# Nanobody substitutions against the carrier domain of AgiA

A proline at the start of a helix, its ring offering a small nonpolar knob, was the most distinctive residue of this site. The target was the carrier domain of the nonribosomal peptide synthetase AgiA from Aspergillus flavus.

Target sequence: GPESPTEIMLRQSCAQLFKVNEDIISLDKSFISSGGDSLLALQLNARLREKGLKCTPRDIVEAQSLAELATILNTSY

Starting nanobody: AVQLQASGGGFVQPGGSLRLSCAASGFTSDDYDEGWFRQAPGKEREFVSSINYGGDNTNYADSVKGRFTISRDNSKNTVYLQMNSLRAEDTATYYCAKWSTDYLLRDEYYWGQGTQVTVSS

A model of the two together, with the target as the first chain:
């Protein structure tokens, strides 16, 4: 089925950050496995907040996959 | 069950305008954000715009900022997307969505059926 709204917004934000096409970003991979690091996690956090999505940079680094991170973003309230 | 009904798509020339509506049936509450996504043939579905229940927190994709305006009328349980200055690259099926911001409902989201927007000379 289609991805959740949060998963789409997360993938789009990652693609913008890494300056790649969205289809290169796999939700099954972690942020780190996708090429991220702690500095880029701060930048992703800022982009997510611009879309109204809230989490911590630790959430970004520690999530085992972007799909898991999307679930965390849904619960940031 | 919650159902989302998107409408207002159509054919329009470049530079034209359309207004999309997304009416929700079932329940409503302040624990959900709502918004619009679009999918062009051969492309992934992408974020367009979002709005919170109160209407005071709106977000837009860079490609539509300044041209599209999201709004809502909670008395009608309806979210709108005013699309101005339409371009050929805005051609897509537009889907409205509703997703929970409540900790206890964190896996809850809903998609509407699409409405087609075609921008062509």
């Amino acid at each position: 089925g289609p991805e959740s709204p949060t998963e789409i917004m997360l993938r789009q934000s990652c693609a913008q950050l890494f300056k790649v096409n969205e289809d290169i970003i796999s939700l099954d991979k972690s942020f780190i496995s996708s090429g991220g690091d702690s500095l880029l996690a701060l930048q992703l956090n800022a982009r997510l907040r611009e879309k109204g999505l809230k989490c911590t940079p630790r959430d970004i680094v520690e999530a085992q996959s972007l799909a898991e991170l999307a679930t965390i973003l849904n619960t940031s309230y | 069950a919650v159902q989302l009904q998107a409408s207002g798509g159509g054919f329009v020339q470049p530079g034209g305008s359309l207004r999309l509506s997304c009416a929700a049936s079932g329940f409503t509450s302040d624990d959900y954000d709502e918004g619009w996504f679009r999918q062009a043939p051969g492309k992934e579905r992408e974020f367009v715009s979002s709005i919170n229940y109160g209407g005071d927190n709106t977000n837009y994709a860079d490609s539509v900022k300044g041209r599209f305006t999201i709004s809502r009328d909670n008395s009608k349980n309806t979210v709108y997307l005013q699309m101005n200055s339409l371009r050929a690259e805005d051609t897509a099926t537009y889907y409205c969505a509703k997703w929970s911001t409540d900790y206890l409902l964190r896996d809850e989201y809903y998609w509407g059926q699409g409405t087609q927007v075609t921008v062509s000379s």

All structures and outcomes here were computed, and none was checked by experiment. Numbering runs sequentially along each chain, without an antibody scheme.

Initially, the binder's framework residues Phe37 and Trp111 and its CDR3 residues Ala97, Trp99 and Tyr109 surrounded that proline, target Pro5. Each design made one substitution in the template, meaning the best design up to that point.

## Tyrosine 109 to histidine

With histidine replacing tyrosine 109, the target was predicted to be engaged better than by the starting nanobody. The smaller, more polar ring lay against target Ser4 and Pro5, as tyrosine had, while binder Asp107 gained a contact with target Thr71. The benefit may therefore have come from CDR3 settling differently. His109 entered the template.

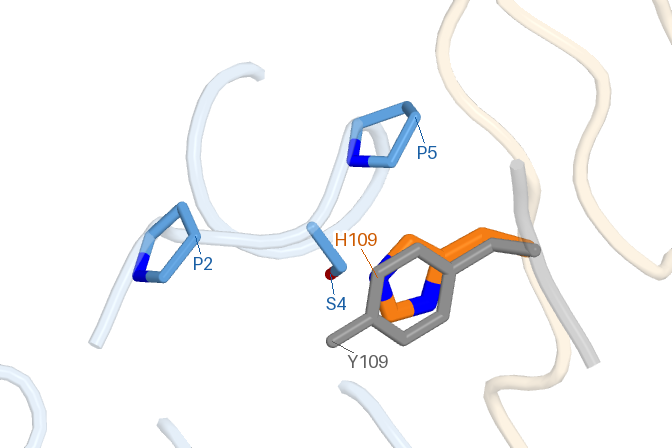
Tyrosine 109 to histidine beside target Pro2, Ser4 and Pro5, with the old side chain gray, the new one orange and target residues blue. Each close-up shows one of several predicted models, with close polar atoms joined by dashes; the text goes by what most predictions agree on, which may be fewer bonds.

## Arginine 106 to tryptophan

Changing arginine 106 to tryptophan gave a far weaker predicted hit than the template. This CDR3 arginine had hydrogen-bonded to target Thr71, whereas the variant could not be placed reliably. A rigid indole may have been unable to follow arginine's flexible path.

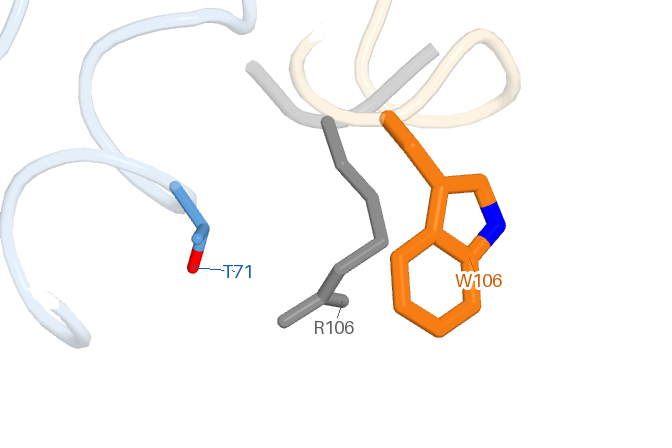
Arginine 106 to tryptophan beside target Thr71.

## Threonine 101 to serine

The computed effect of threonine 101 to serine on binding was negative. In CDR3, threonine had only grazed target Asn74, and serine grazed Asn74 and Ser76. Such faint contacts did not explain the cost of losing a methyl group.

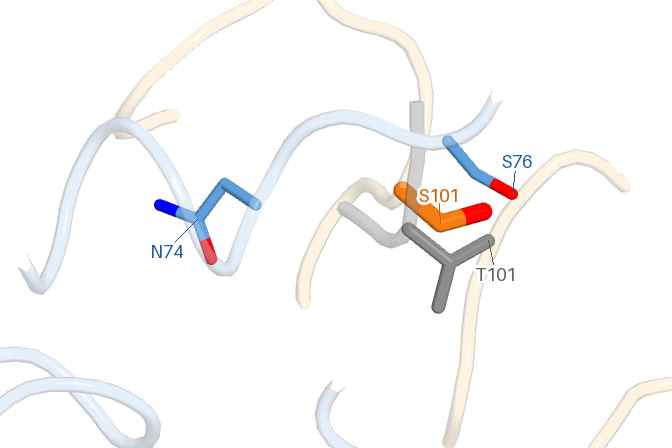
Threonine 101 to serine near target Asn74 and Ser76.

## Tryptophan 99 to methionine

Introducing methionine for tryptophan 99 sharply lowered predicted affinity. The indole had rested on target Pro5 and Met9, and no dependable complex emerged without it. Methionine is also hydrophobic, so the ring's broad, rigid shape probably mattered.

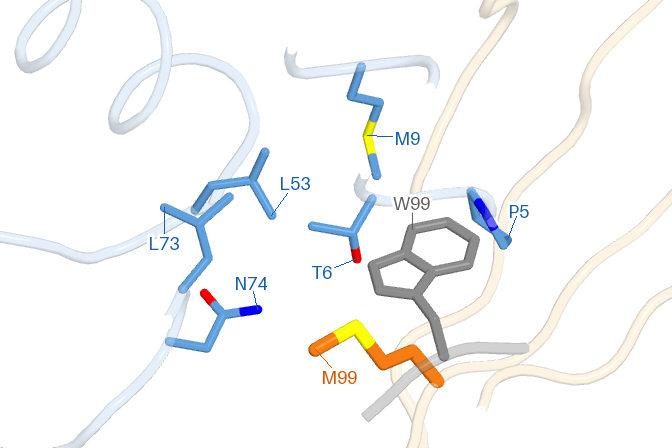
Tryptophan 99 to methionine, laid onto the template's pose, with target residues including Pro5, Thr6 and Met9.

## Tryptophan 99 to lysine

For tryptophan 99 to lysine, predicted binding was greatly weakened relative to the template. The variant's placement was uncertain, but lysine would have removed the flat face covering target Pro5 and Met9 and brought a charge to a nonpolar patch.

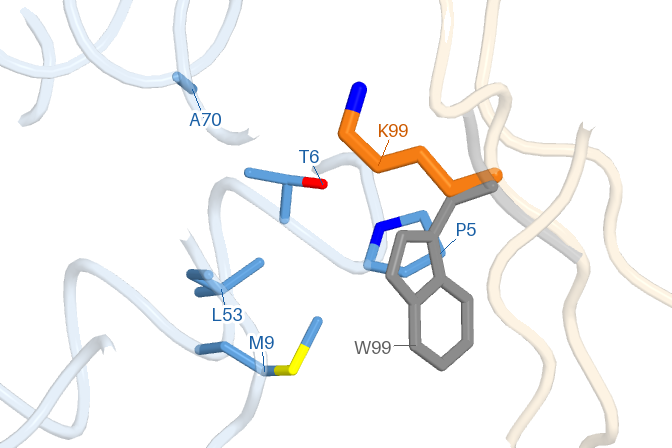
Tryptophan 99 to lysine, overlaid on the template's pose, with target residues including Pro5, Met9 and Leu53.

## Serine 100 to leucine

With leucine replacing serine 100, modelled engagement was far worse than the template's. This CDR3 serine had only brushed target Asn74, so lost contact hardly explained why the variant had no reliable placement. The added bulk may have disturbed the loop itself.

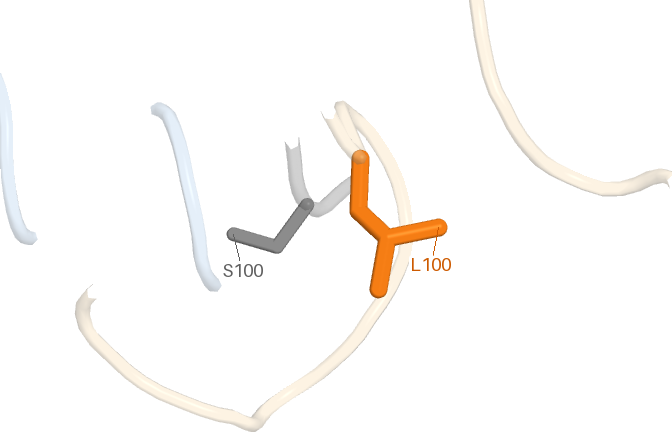
Serine 100 to leucine, with no target residue close enough to draw.

## Threonine 101 to leucine

The binder with threonine 101 changed to leucine was a much weaker predicted hit. Threonine had scarcely reached target Asn74, yet replacing it left no trustworthy complex. Since serine also lost ground, threonine's small, beta-branched shape may have helped organize CDR3.

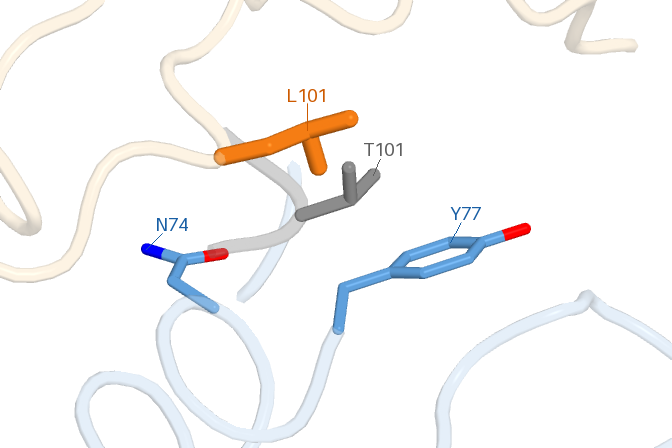
Threonine 101 to leucine near target Asn74 and Tyr77.

## Tryptophan 99 to tyrosine

The predicted effect of tryptophan 99 to tyrosine was strongly negative. Despite keeping an aromatic ring, the variant found no convincing fit. A smaller ring with a polar tip apparently could not cover target Pro5 and Met9 as the indole had.

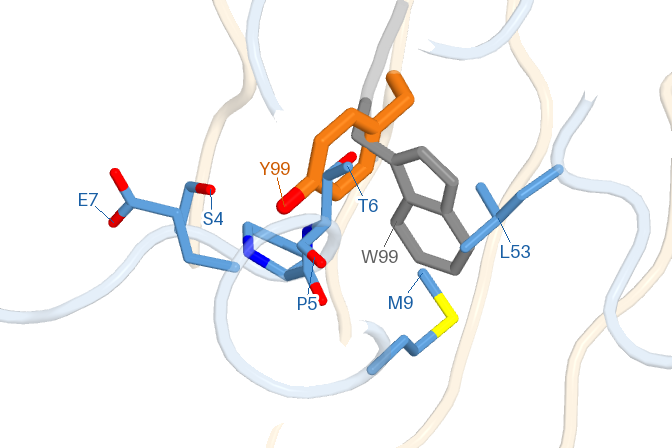
Tryptophan 99 to tyrosine, laid onto the template's pose, with target residues including Pro5, Glu7 and Met9.

## Asparagine 59 to valine

Introducing valine for asparagine 59 raised predicted affinity. Both side chains reached from CDR2 to target Lys51, whose hydrocarbon stem may have suited valine better than a polar amide. Elsewhere, binder Tyr103 gained packing against target Ile72, and binder Asp107 left target Thr71. Val59 joined His109 in the template.

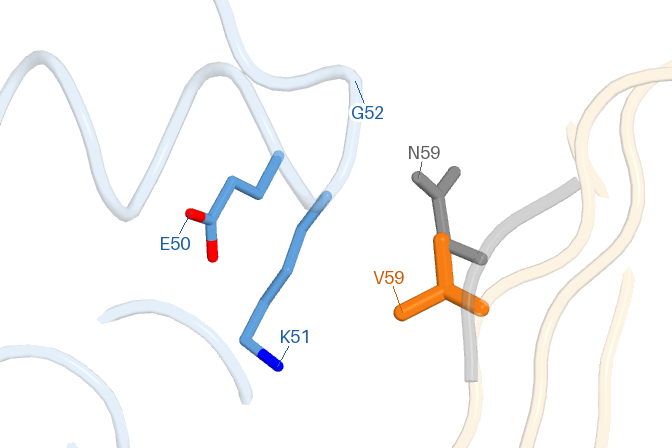
Asparagine 59 to valine beside target Glu50, Lys51 and Gly52.

## Tryptophan 99 to valine

For tryptophan 99 to valine, the prediction was much weaker binding than the template's. No reliable arrangement emerged, and valine was probably too short to span target Pro5 and Met9. Like methionine, lysine and tyrosine, it lacked the indole's large surface.

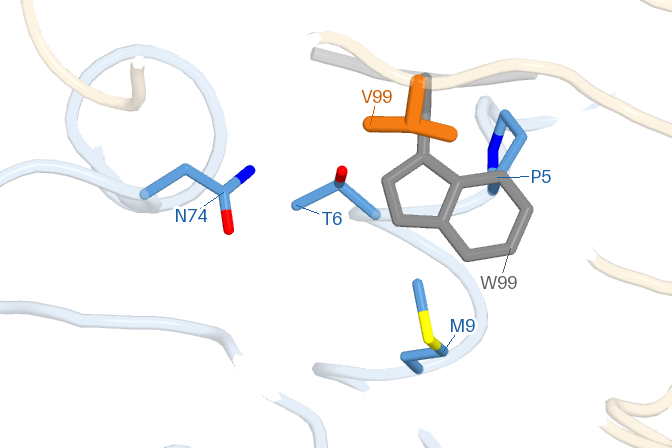
Tryptophan 99 to valine, overlaid on the template's pose, with target Pro5, Thr6, Met9 and Asn74.

## Histidine 109 to aspartate

With aspartate replacing histidine 109, the target was predicted to be engaged far less well. Histidine had leaned on target Ser4 and Pro5, while the variant's position was unresolved. Tyrosine had made the same contacts, suggesting that a ring suited this spot better than a short carboxylate.

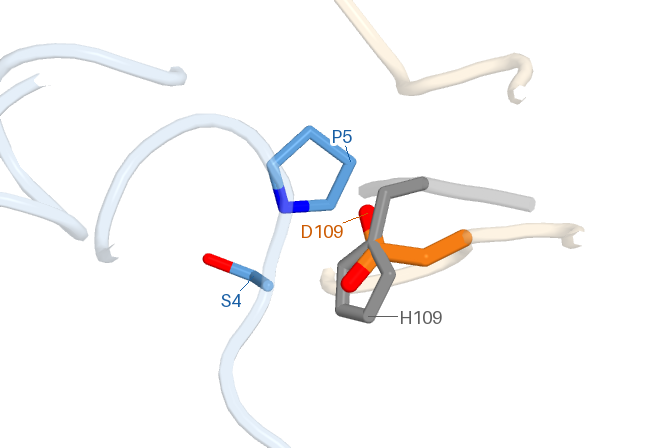
Histidine 109 to aspartate beside target Ser4 and Pro5.

## Serine 100 to leucine, alongside Val59

On the template carrying Val59, serine 100 to leucine again gave a far weaker predicted hit. Here the serine's backbone had hydrogen-bonded to target Asn74, which leucine merely skimmed.

Binder Ala97 lost target Pro5, binder Tyr103 lost target Ile72, and binder Asp107 moved a hydrogen bond from target Ser4 to Asn74. Binder Glu44 also approached the like-charged target Glu3. Such scattered changes suggested that extra bulk here shifted the whole fit.

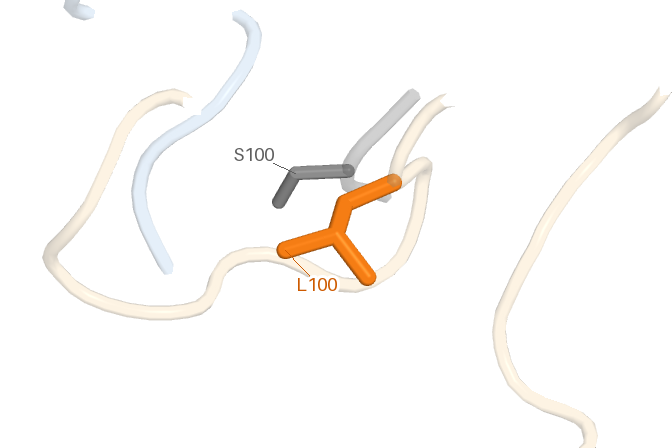
Serine 100 to leucine, with no target residue within drawing range.

## Tyrosine 103 to phenylalanine

The modelled effect of tyrosine 103 to phenylalanine on binding was negative. This CDR3 ring kept its contact with target Thr75 but lost Ile72, although binder Val59 gained target Glu50. The hydroxyl may have helped position the ring.

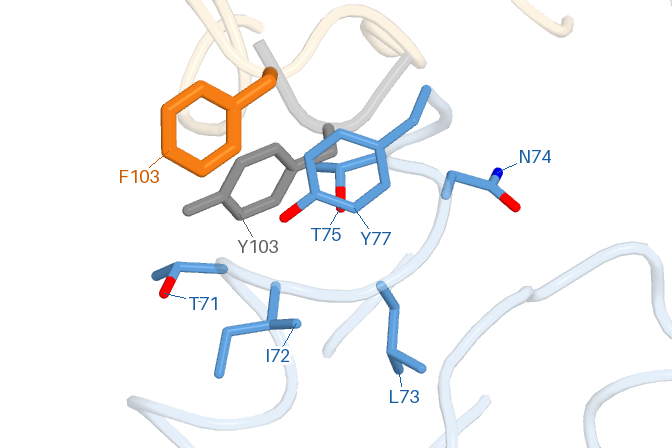
Tyrosine 103 to phenylalanine among target residues including Ile72, Thr75 and Tyr77.

## Aspartate 107 to glycine

Introducing glycine for aspartate 107 raised computed affinity. This CDR3 aspartate had hydrogen-bonded to target Ser4 and Thr6, but it also sat near the negative charge of target Glu7. Glycine gave up those interactions and only lightly met target Thr71.

Meanwhile, binder Asp33 gained a hydrogen bond to target Asn74, and binder Arg45 and Trp99 gained packing against target Pro2 and Thr6, respectively. Relief of repulsion, or a more flexible backbone, plausibly outweighed the lost hydrogen bonds. Gly107 was carried forward.

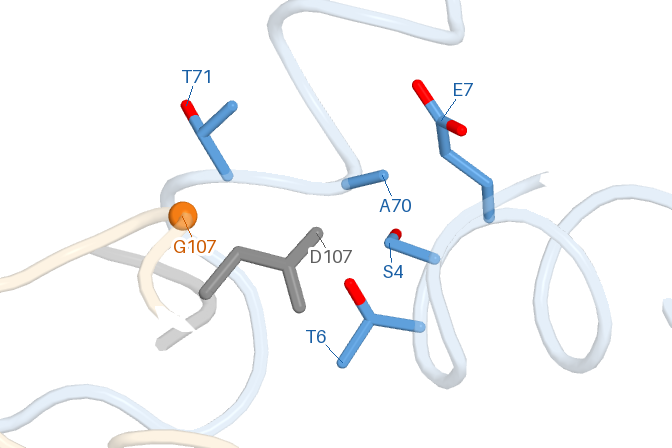
Aspartate 107 to glycine near target Ser4, Thr6, Glu7, Ala70 and Thr71.

## Arginine 106 to valine

For arginine 106 to valine, predicted binding fell far below the template's. Arginine had lain against target Thr71, whereas valine met Thr75. Binder Asp33 and Thr101 lost their hydrogen bonds to target Asn74 and Ser76, binder Trp99 lost target Thr6, and binder Glu46 neared the like-charged target Glu22. As with tryptophan, a hydrophobic replacement seemed unable to do the job of a long, flexible, charged chain.

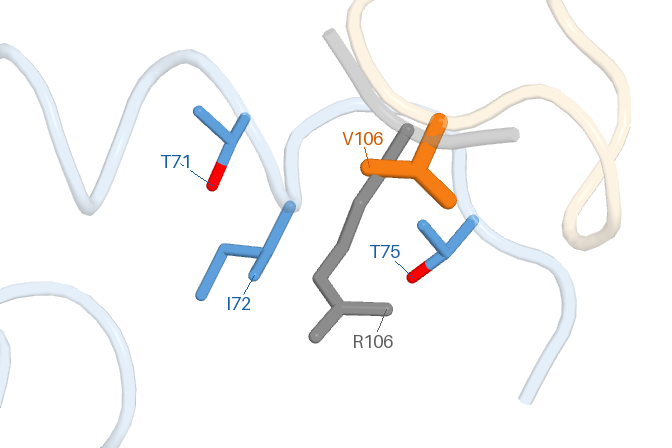
Arginine 106 to valine beside target Thr71, Ile72 and Thr75.

## Threonine 101 to methionine

With methionine replacing threonine 101, computed engagement was far worse. The backbone pairing with target Ser76 survived, and hydrogen bonding there even increased. However, binder Asp33 lost target Asn74, binder Trp99 lost target Thr6, and binder Glu46 approached target Glu22. Together with serine and leucine, this pointed to a role for threonine in shaping the loop.

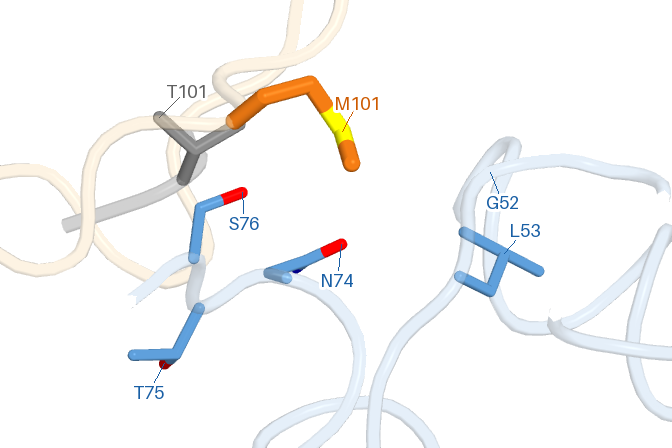
Threonine 101 to methionine among target residues including Asn74, Thr75 and Ser76.

## Tyrosine 103 to lysine

The binder with tyrosine 103 changed to lysine was a weaker predicted hit than the template. Tyrosine had spread across target Ile72, Thr75, Ser76 and Tyr77, but lysine retained only Tyr77. Binder positions 101 and 103 both lost their backbone pairing with target Ser76, so the ring probably helped hold the target's tail against CDR3.

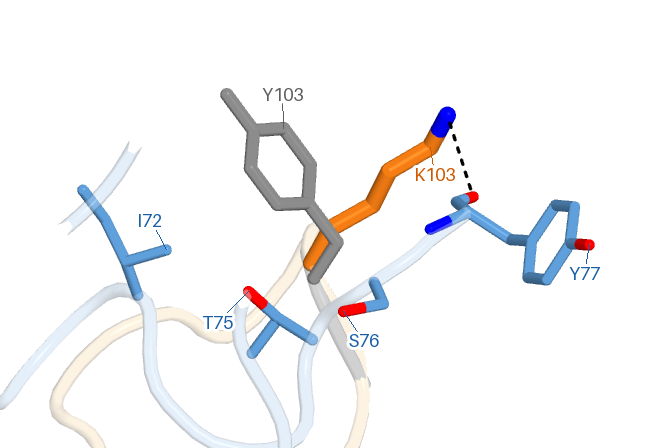
Tyrosine 103 to lysine beside target Ile72, Thr75, Ser76 and Tyr77.

## Val59, Gly107 and His109 together

The best design combined tyrosine 109 to histidine, asparagine 59 to valine and aspartate 107 to glycine. It was predicted to bind far better than the starting nanobody, and its interface was modelled with confidence.

Final nanobody: AVQLQASGGGFVQPGGSLRLSCAASGFTSDDYDEGWFRQAPGKEREFVSSINYGGDNTVYADSVKGRFTISRDNSKNTVYLQMNSLRAEDTATYYCAKWSTDYLLRGEHYWGQGTQVTVSS

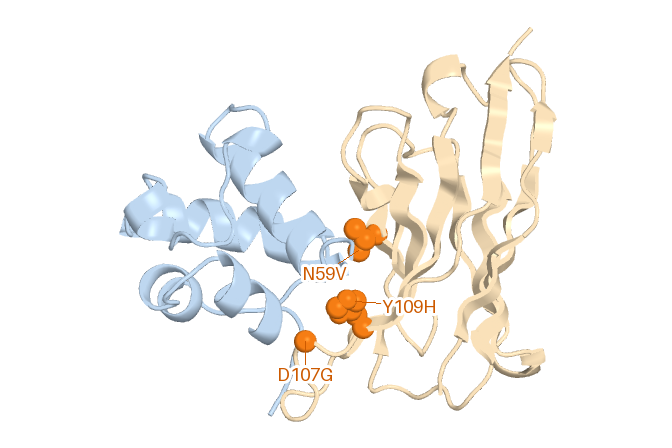
The whole final complex, with the target pale blue, the binder pale orange and the side chains that differ from the start as orange spheres.

## What this target wanted

The predictions favored broad aromatic cover over target Pro5, Ile8 and Met9. Binder Trp99 tolerated none of the replacements tried, while Phe37, Phe47 and Trp111 shared that patch but were never varied. Binder position 109 did best with a ring, preferably histidine, and position 59 with nonpolar valine against target Lys51.

Toward the target's C-terminus, the predictions favored the binder's tyrosine at 103, long arginine at 106, and small Ser100 and Thr101, with backbone pairing to target Ser76. They argued against extra bulk at binder positions 100 and 101, hydrophobic replacements at 106, and aspartate at 109 or 107. At 107, near target Glu7, glycine was preferred even at the cost of hydrogen bonds.